Biochemist: The target is the phosphocarrier protein HPr from Rubripirellula: MSTAPLKQIVTVLNPEGLHLRPADLLVRTANQFSSSILIGKNAEMVDCKSILSLITLGADQGTELKIEAEGADAAEALQCITALFESGFAAGNEPCNETGGDQPAGEGAGEGTHNQGNGTAQGQTF

The starting design is a 64-residue minibinder: SALEKLEKAYKKTKKLIRAYPSDEPGDDDEDNDEDLPPEDRAKKKELRRIADDDYEKKKAAILS

Modelled complex:
């Protein structure tokens, strides 16, 4: 391999730990990125895109986990996943998502062009 | 063995999904999806699909 993965340390802040709901949110967030993403503790690193693996990992509140991401969007992936952990997987947090919801213009209001920029569309990185 | 670990993870995950939206896994074998609000029922169905797909993919990799 010509490059090493990007690495980040996160801490489980929510009182229930890495349970079904946080694991689901994490998997959904990780799946938005093409990078390979691993998460774990000590020598046990598992696929962050696998809900079975996350449930098995079972990190409790206060546990420090290492996240390793490798790919074209690895930096963005780590940024989004770190934000999830820092929020404690708070209810109502949306996954990092490129589609903007802050401009819900009615498509029939004279801006109904179907020519949309793809791949370079600016979204929130958060 | 790898297969035994996968089966345990799958069973644990299914048990948690059966309890959804509750946070407490139970040993109840009842599945009462029809009594859930539409949002919870849709989420529970999605969780099952995700878990089943993950399980089949990993099982195939182990058996290959």
């Amino acid at each position: 391999m010509s490059t090493a993965p990007l690495k980040q340390i996160v801490t489980v802040l929510n009182p229930e730990g890495l349970h079904l709901r946080p694991a689901d949110l994490l998997v959904r967030t990780a799946n938005q990125f093409s990078s390979s993403i691993l998460i774990g503790k000590n020598a046990e690193m598992v696929d962050c895109k696998s809900i079975l693996s996350l449930i098995t990992l079972g990190a409790d509140q206060g546990t420090e986990l290492k996240i390793e991401a490798e790919g074209a969007d690895a930096a963005e992936a780590l940024q989004c996943i770190t934000a999830l952990f820092e929020s404690g997987f708070a209810a109502g947090n949306e996954p990092c998502n490129e589609t903007g919801g802050d401009q819900p213009a009615g498509e029939g209001a004279g801006e109904g062009t179907h020519n949309q920029g793809n791949g370079t569309a600016q979204g929130q990185t958060f | 063995s790898a297969l035994e670990k996968l089966e345990k993870a799958y069973k644990k995950t299914k048990k948690l999904i059966r309890a959804y939206p509750s946070d407490e896994p139970g040993d109840d074998d009842e599945d009462n999806d029809e009594d859930l609000p539409p949002e919870d029922r849709a989420k529970k169905k999605e969780l099952r699909r995700i878990a089943d797909d993950d399980y089949e993919k990993k099982k195939a990799a182990i058996l290959s």

Where does it sit?

Structural biologist: On a mostly helical site, where the target's hydrophobic Leu20, Val27, Ile51, Leu52 and Ile55 are bordered by His19, Arg21, Asp24, Arg28 and Ser50. Every structure and change in binding here is predicted, not measured. Each round edits the baseline, the best design so far.

Biochemist: Is K43R+E46Q+A51F+Y55I better, worse or a tie?

Structural biologist: Predicted worse. In the binder's second helix, Phe51 and Ile55 gain packing against target Leu52, but Gln46 gives up a salt bridge to target Arg28, and Arg43 lies near target Arg21 and Arg28. Poorer electrostatics may outweigh the packing.

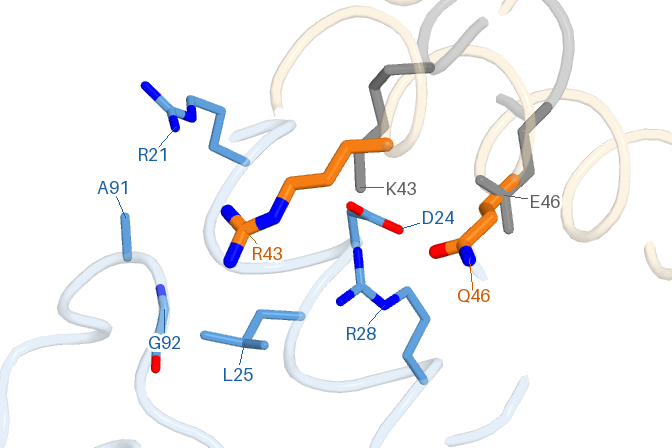
K43R+E46Q near target Arg21 and Arg28, with old side chains gray, new ones orange and target residues blue. Here and below, any dashes link polar atoms that lie close in one sampled model; a bond that most other predictions lack is treated as absent in the text.

Biochemist: True or false: A9G+D23A+D54A would favor binding.

Structural biologist: False; it is predicted to disfavor binding heavily. No reliable pose emerges. The alanines remove binder Asp23's salt bridge to target Arg21 and binder Asp54's hydrogen bonds to target Ser50 and the Ile51 and Leu52 backbone.

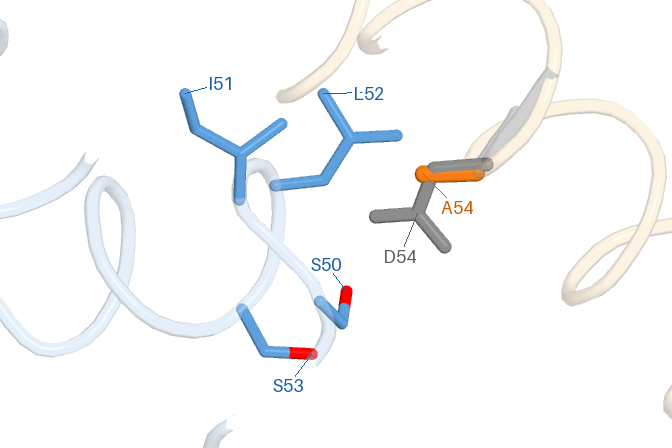
D54A laid onto the earlier pose, by target Ser50, Ile51 and Leu52.

Biochemist: Does L16F+E46Q+L47N+K58L give better affinity?

Structural biologist: No, far poorer predicted affinity, with no dependable placement. Binder Leu16 and Leu47 both rest against target Leu20 in the baseline, where a bulky ring or polar amide may fit badly.

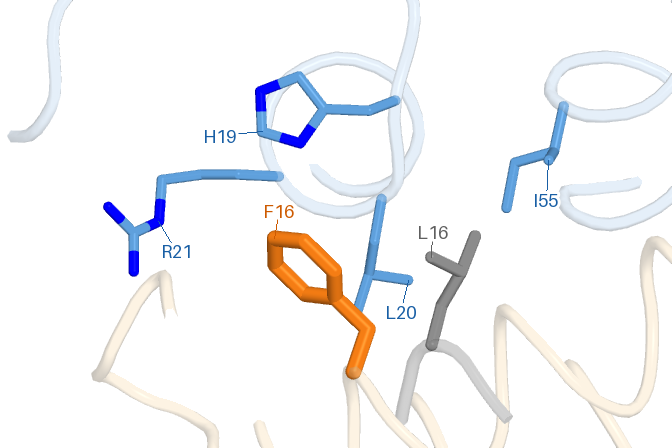
L16F near target Leu20 and Ile55.

Biochemist: Does Y10W+Y20D+D54I outperform the baseline?

Structural biologist: No, it underperforms badly in the prediction, and its pose is uncertain. The binder loses Tyr20's ring, which covers target Leu20 and Arg21, along with Asp54's hydrogen-bonding carboxylate.

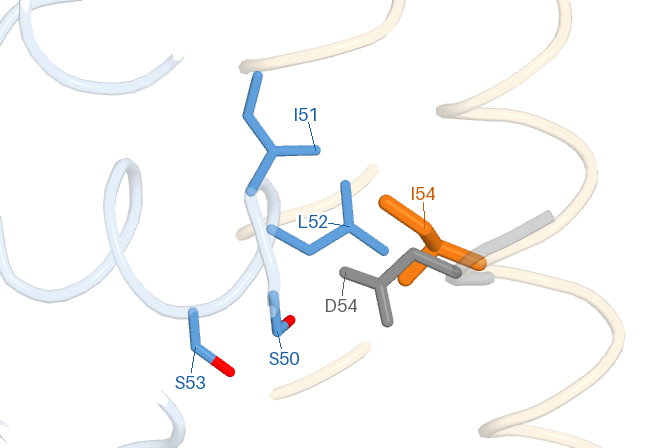
D54I laid onto the earlier pose, by target Ser50 and Leu52.

Biochemist: Should A9R+K12L+L16K+K43R strengthen or weaken binding?

Structural biologist: It is predicted to weaken it greatly, leaving no convincing pose. Binder Lys16 would put a charge against target Leu20 and Ile55, a plausible cost.

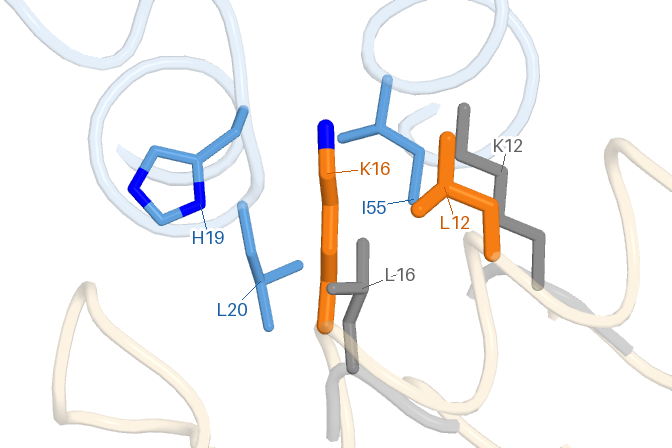
L16K+K12L near target Leu20 and Ile55.

Biochemist: How would you tag A9E+Y20F+K43Y+L47P?

Structural biologist: Far worse, as computed, with the docking unresolved. Proline may disrupt the binder's second helix where Leu47 meets target Leu20 and Asp24.

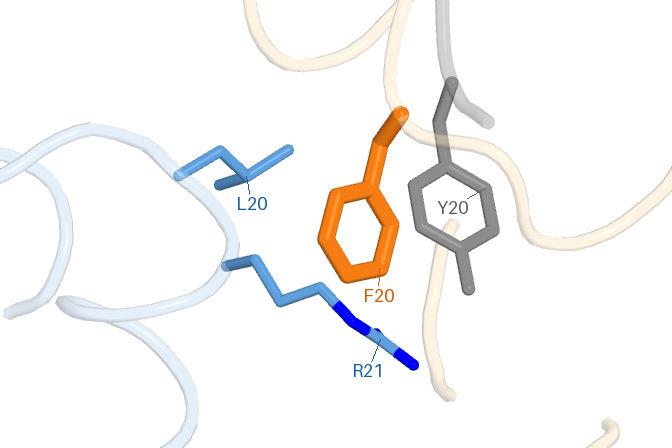
Y20F beside target Leu20 and Arg21.

Biochemist: True or false: E46K+L47F+D54H would favor binding.

Structural biologist: False; predicted binding falls sharply, and no pose is trustworthy. The edits reverse the charge facing target Arg28, enlarge binder Leu47 and replace binder Asp54, so the blame cannot be separated.

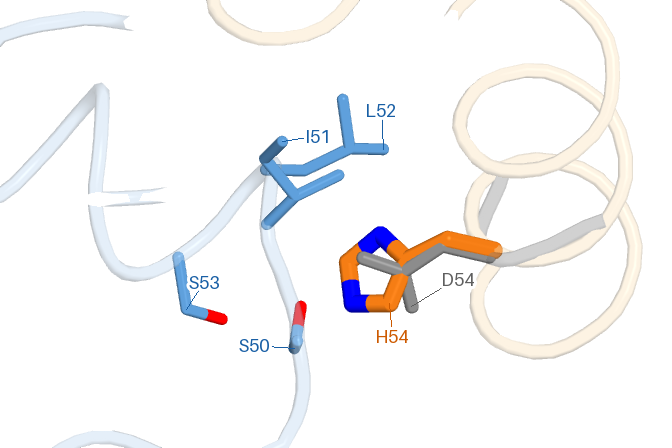
D54H laid onto the earlier pose, by target Ser50 and Ile51.

Biochemist: Does K43T+E46R+I50M+K58Q improve affinity?

Structural biologist: Yes, predicted affinity is better, and this becomes the baseline. Binder Thr43 removes a positive charge near target Arg28. Binder Arg46 now forms a salt bridge with target Asp24 and lies against Arg28 despite their like charges. The longer binder Met50 reaches target Val27 as well as Ile51, and binder Gln58 hydrogen-bonds to target Ser50 and Ser53, which lysine only grazes. Any of these could contribute.

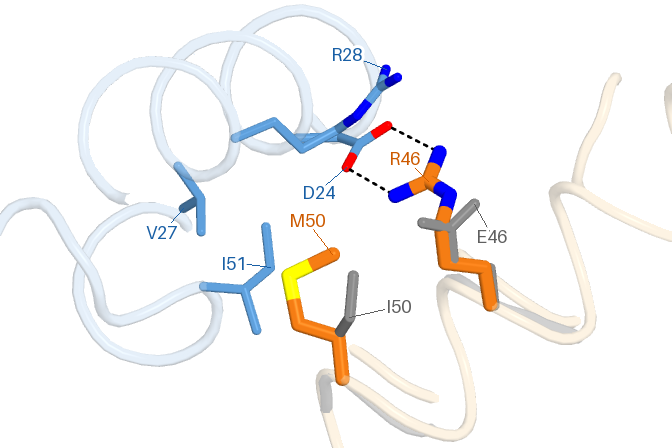
I50M+E46R with target Asp24, Val27, Arg28 and Ile51.

Biochemist: Does L6I+K12N+L16M+I17L outperform that baseline?

Structural biologist: No, it is expected to underperform. In the binder's first helix, Ile6 gains packing with target Leu52 and Met16 with target His19. However, binder Asn12 lets go of target Ile55, and binder Tyr20 of target Arg21, perhaps the greater losses.

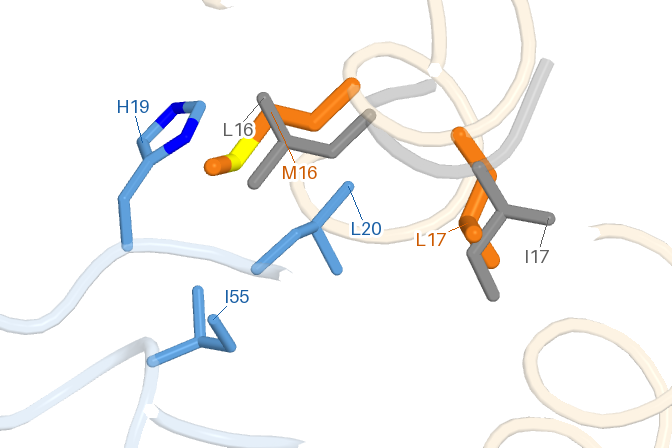
L16M+I17L near target His19, Leu20 and Ile55.

Biochemist: Does K14R+A19G+S64Q strengthen or weaken binding?

Structural biologist: It is predicted to strengthen it, so these edits carry forward. None of these positions steadily touches the target before or after, so contacts don't explain the gain.

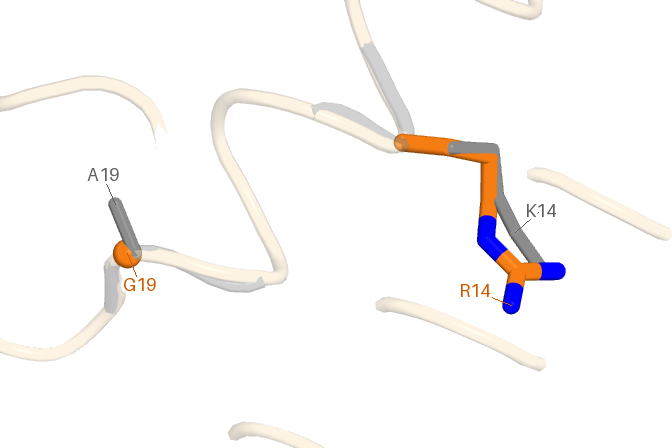
K14R+A19G, with the old binder laid onto the new pose and no target residue close enough to draw.

Biochemist: Better, worse or tie for K5R+Y10L+Y20F?

Structural biologist: A predicted tie, so the baseline stays. The pose shifts, and binder position 5 loses a salt bridge to target Glu44. Binder Leu10 still meets target Leu52, while binder Phe20 keeps target Leu20 but loses Arg21.

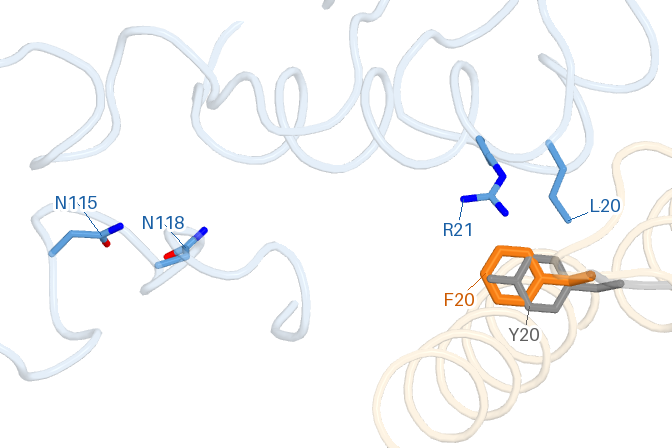
Y20F near target Leu20 and Arg21.

Biochemist: True or false: I17F+P21V+E39Q+D54E would favor binding.

Structural biologist: False; modelled binding is far poorer, without a credible pose. Binder Glu54 keeps aspartate's charge, so length may matter beside target Serine 50, though binder Phe17 could also crowd target Leu20.

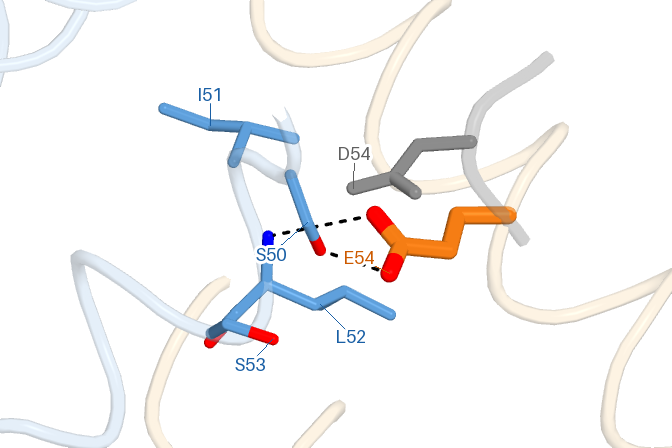
D54E beside target Ser50, Ile51 and Leu52.

Biochemist: Does A9L+L16V+Y20Q+D54P give better affinity?

Structural biologist: No, much poorer computed affinity, and no settled pose. Proline cannot supply binder Asp54's hydrogen bonds, and glutamine removes the ring lying over target Leu20 and Arg21.

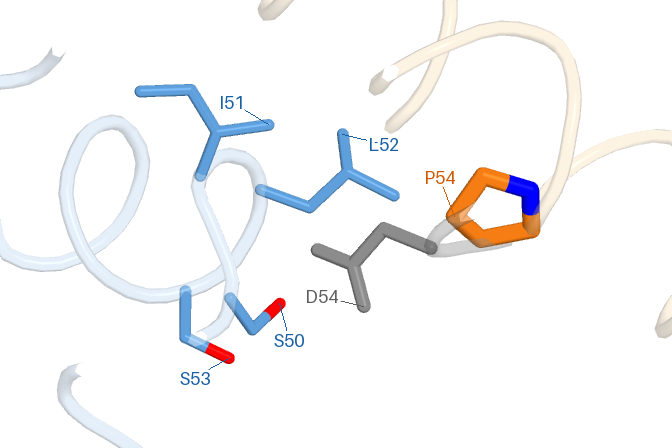
D54P beside target Ser50, Ile51 and Leu52.

Biochemist: Does T43E+M50I+Q58K+Q64S outperform the baseline?

Structural biologist: No, it is predicted to underperform. Binder Ile50 touches only target Ile51, whereas methionine also reaches Val27 and Arg28. Binder Glu43 brings a like charge near target Asp24. Both changes plausibly hurt.

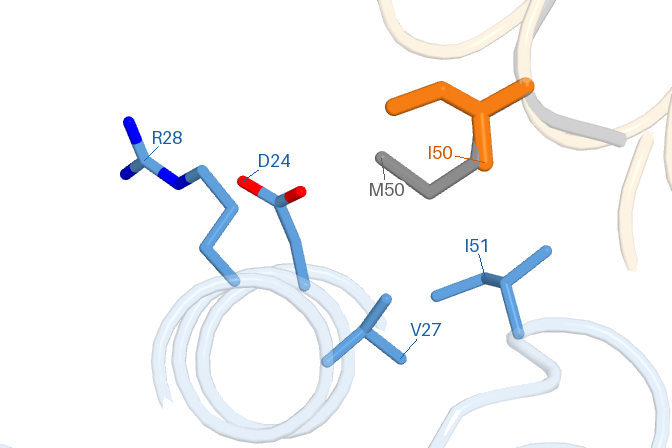
M50I with target Val27, Arg28 and Ile51.

Biochemist: Should Y10L+Y20F+D23N+K59R strengthen or weaken binding?

Structural biologist: Strengthen it, by prediction, making this the baseline. Binder Asn23 nestles against target His19, replacing a backbone hydrogen bond, and binder Asp40 gains a salt bridge to target Arg21. Binder Phe20 keeps tyrosine's contacts, while Leu10 and Leu16 lose some packing. Since Y10L+Y20F also appears in the earlier tie, D23N may make the difference, although the noncontacting K59R or the absence of K5R could too.

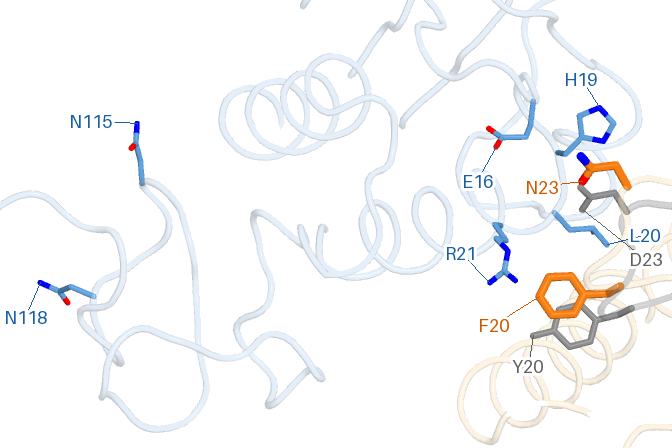
Y20F+D23N near target His19, Leu20 and Arg21.

Biochemist: Which tag fits L10Y+N23D+R46S?

Structural biologist: Far worse, as predicted. Binder Ser46 hydrogen-bonds to target Arg28 but forfeits arginine's packing there and its bridge to target Asp24. Binder Asp23 only brushes target His19. Renewed packing of binder Tyr10 against target Leu52 apparently cannot compensate.

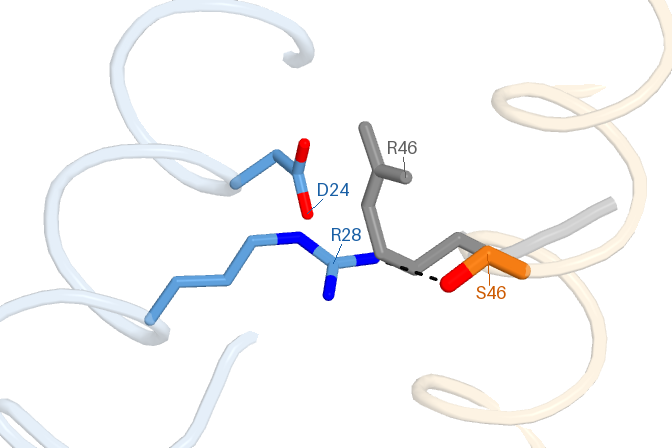
R46S with target Asp24 and Arg28.

Biochemist: True or false: I17A+F20Y+R46A+D54T would favor binding.

Structural biologist: False; expected binding drops steeply, and the placement is unreliable. The edits trim the side chains meeting target Leu20 and Asp24 and remove the carboxylate facing target Ser50.

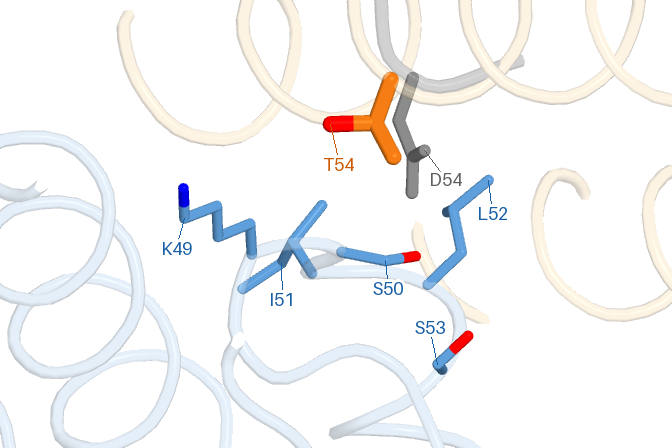
D54T beside target Ser50, Ile51 and Leu52.

Biochemist: Does L10Y+N23D+K45A+Q58K improve affinity?

Structural biologist: No, predicted affinity is poorer. Binder Lys58 keeps the hydrogen bond to target Ser50, and binder position 45 makes no steady contact, but packing against target His19 fades again. L10Y+N23D fares worse when combined with R46S, suggesting that binder Arg46 matters.

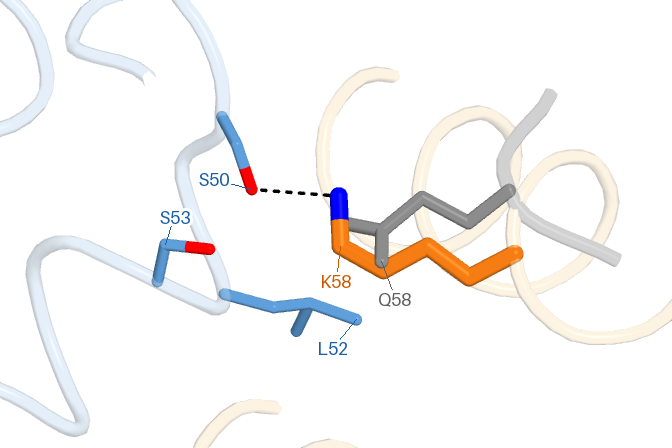
Q58K near target Ser50 and Ser53.

Biochemist: Does F20D+D40E+R46Y+D54Y outperform the baseline?

Structural biologist: No, it is computed to underperform severely, with no clear pose. The binder's ring over target Leu20, its charge facing target Asp24 and its carboxylate at target Ser50 all go together.

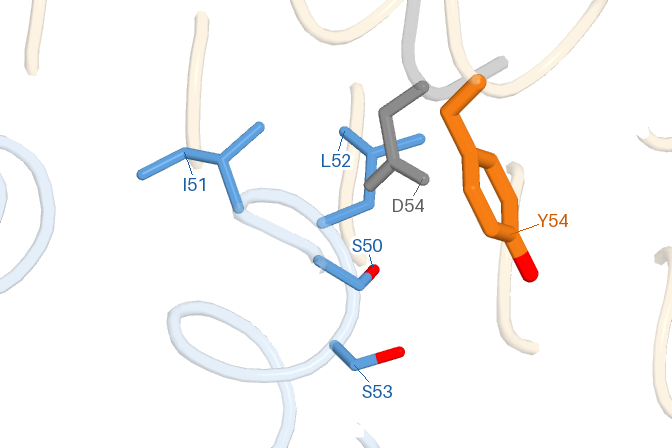
D54Y laid onto the earlier pose, by target Ser50 and Leu52.

Biochemist: Which design is best overall?

Structural biologist: The one combining K43T+E46R+I50M+K58Q, K14R+A19G+S64Q and Y10L+Y20F+D23N+K59R. It has a confidently modelled interface and is predicted to bind far better than the start. Its sequence is: SALEKLEKALKKTRKLIRGFPSNEPGDDDEDNDEDLPPEDRATKKRLRRMADDDYEKQRAAILQ

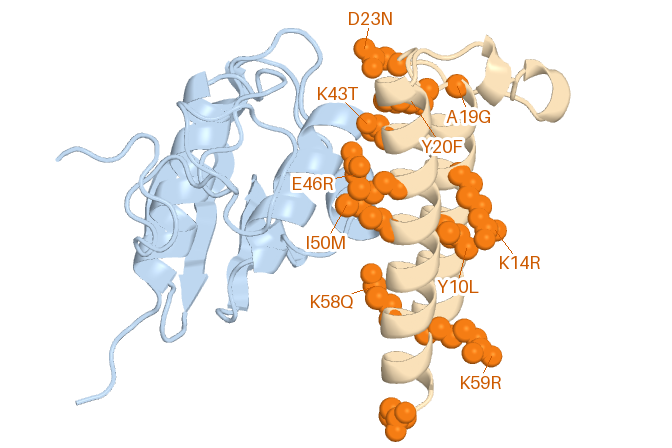
The final complex, with the target pale blue, the binder pale orange and side chains that differ from the start as orange spheres.

Biochemist: What does this target want from a binder?

Structural biologist: Edits always come in groups here, so individual preferences are inferences. The predictions favor aspartate at binder position 54, whose short carboxylate accepts hydrogen bonds from target Ser50 and the backbone of Ile51 and Leu52. Every variant replacing it loses a reliable pose, even with glutamate.

They also favor hydrophobic cover: binder Leu16, Ile17, Leu47 and an aromatic residue at 20 around target Leu20, binder Lys12 and Thr13 against target Ile55 and Leu52, and a long, flexible binder Met50 spanning target Val27 and Ile51. At the polar rim, they favor binder Arg46, Asp40, Asn23 and Gln58 facing target Asp24, Arg21, His19 and Ser50 respectively, with a small neutral residue at binder position 43.

They argue against polar or charged replacements around target Leu20, proline in the binder's second helix, and extra packing bought at the expense of a salt bridge.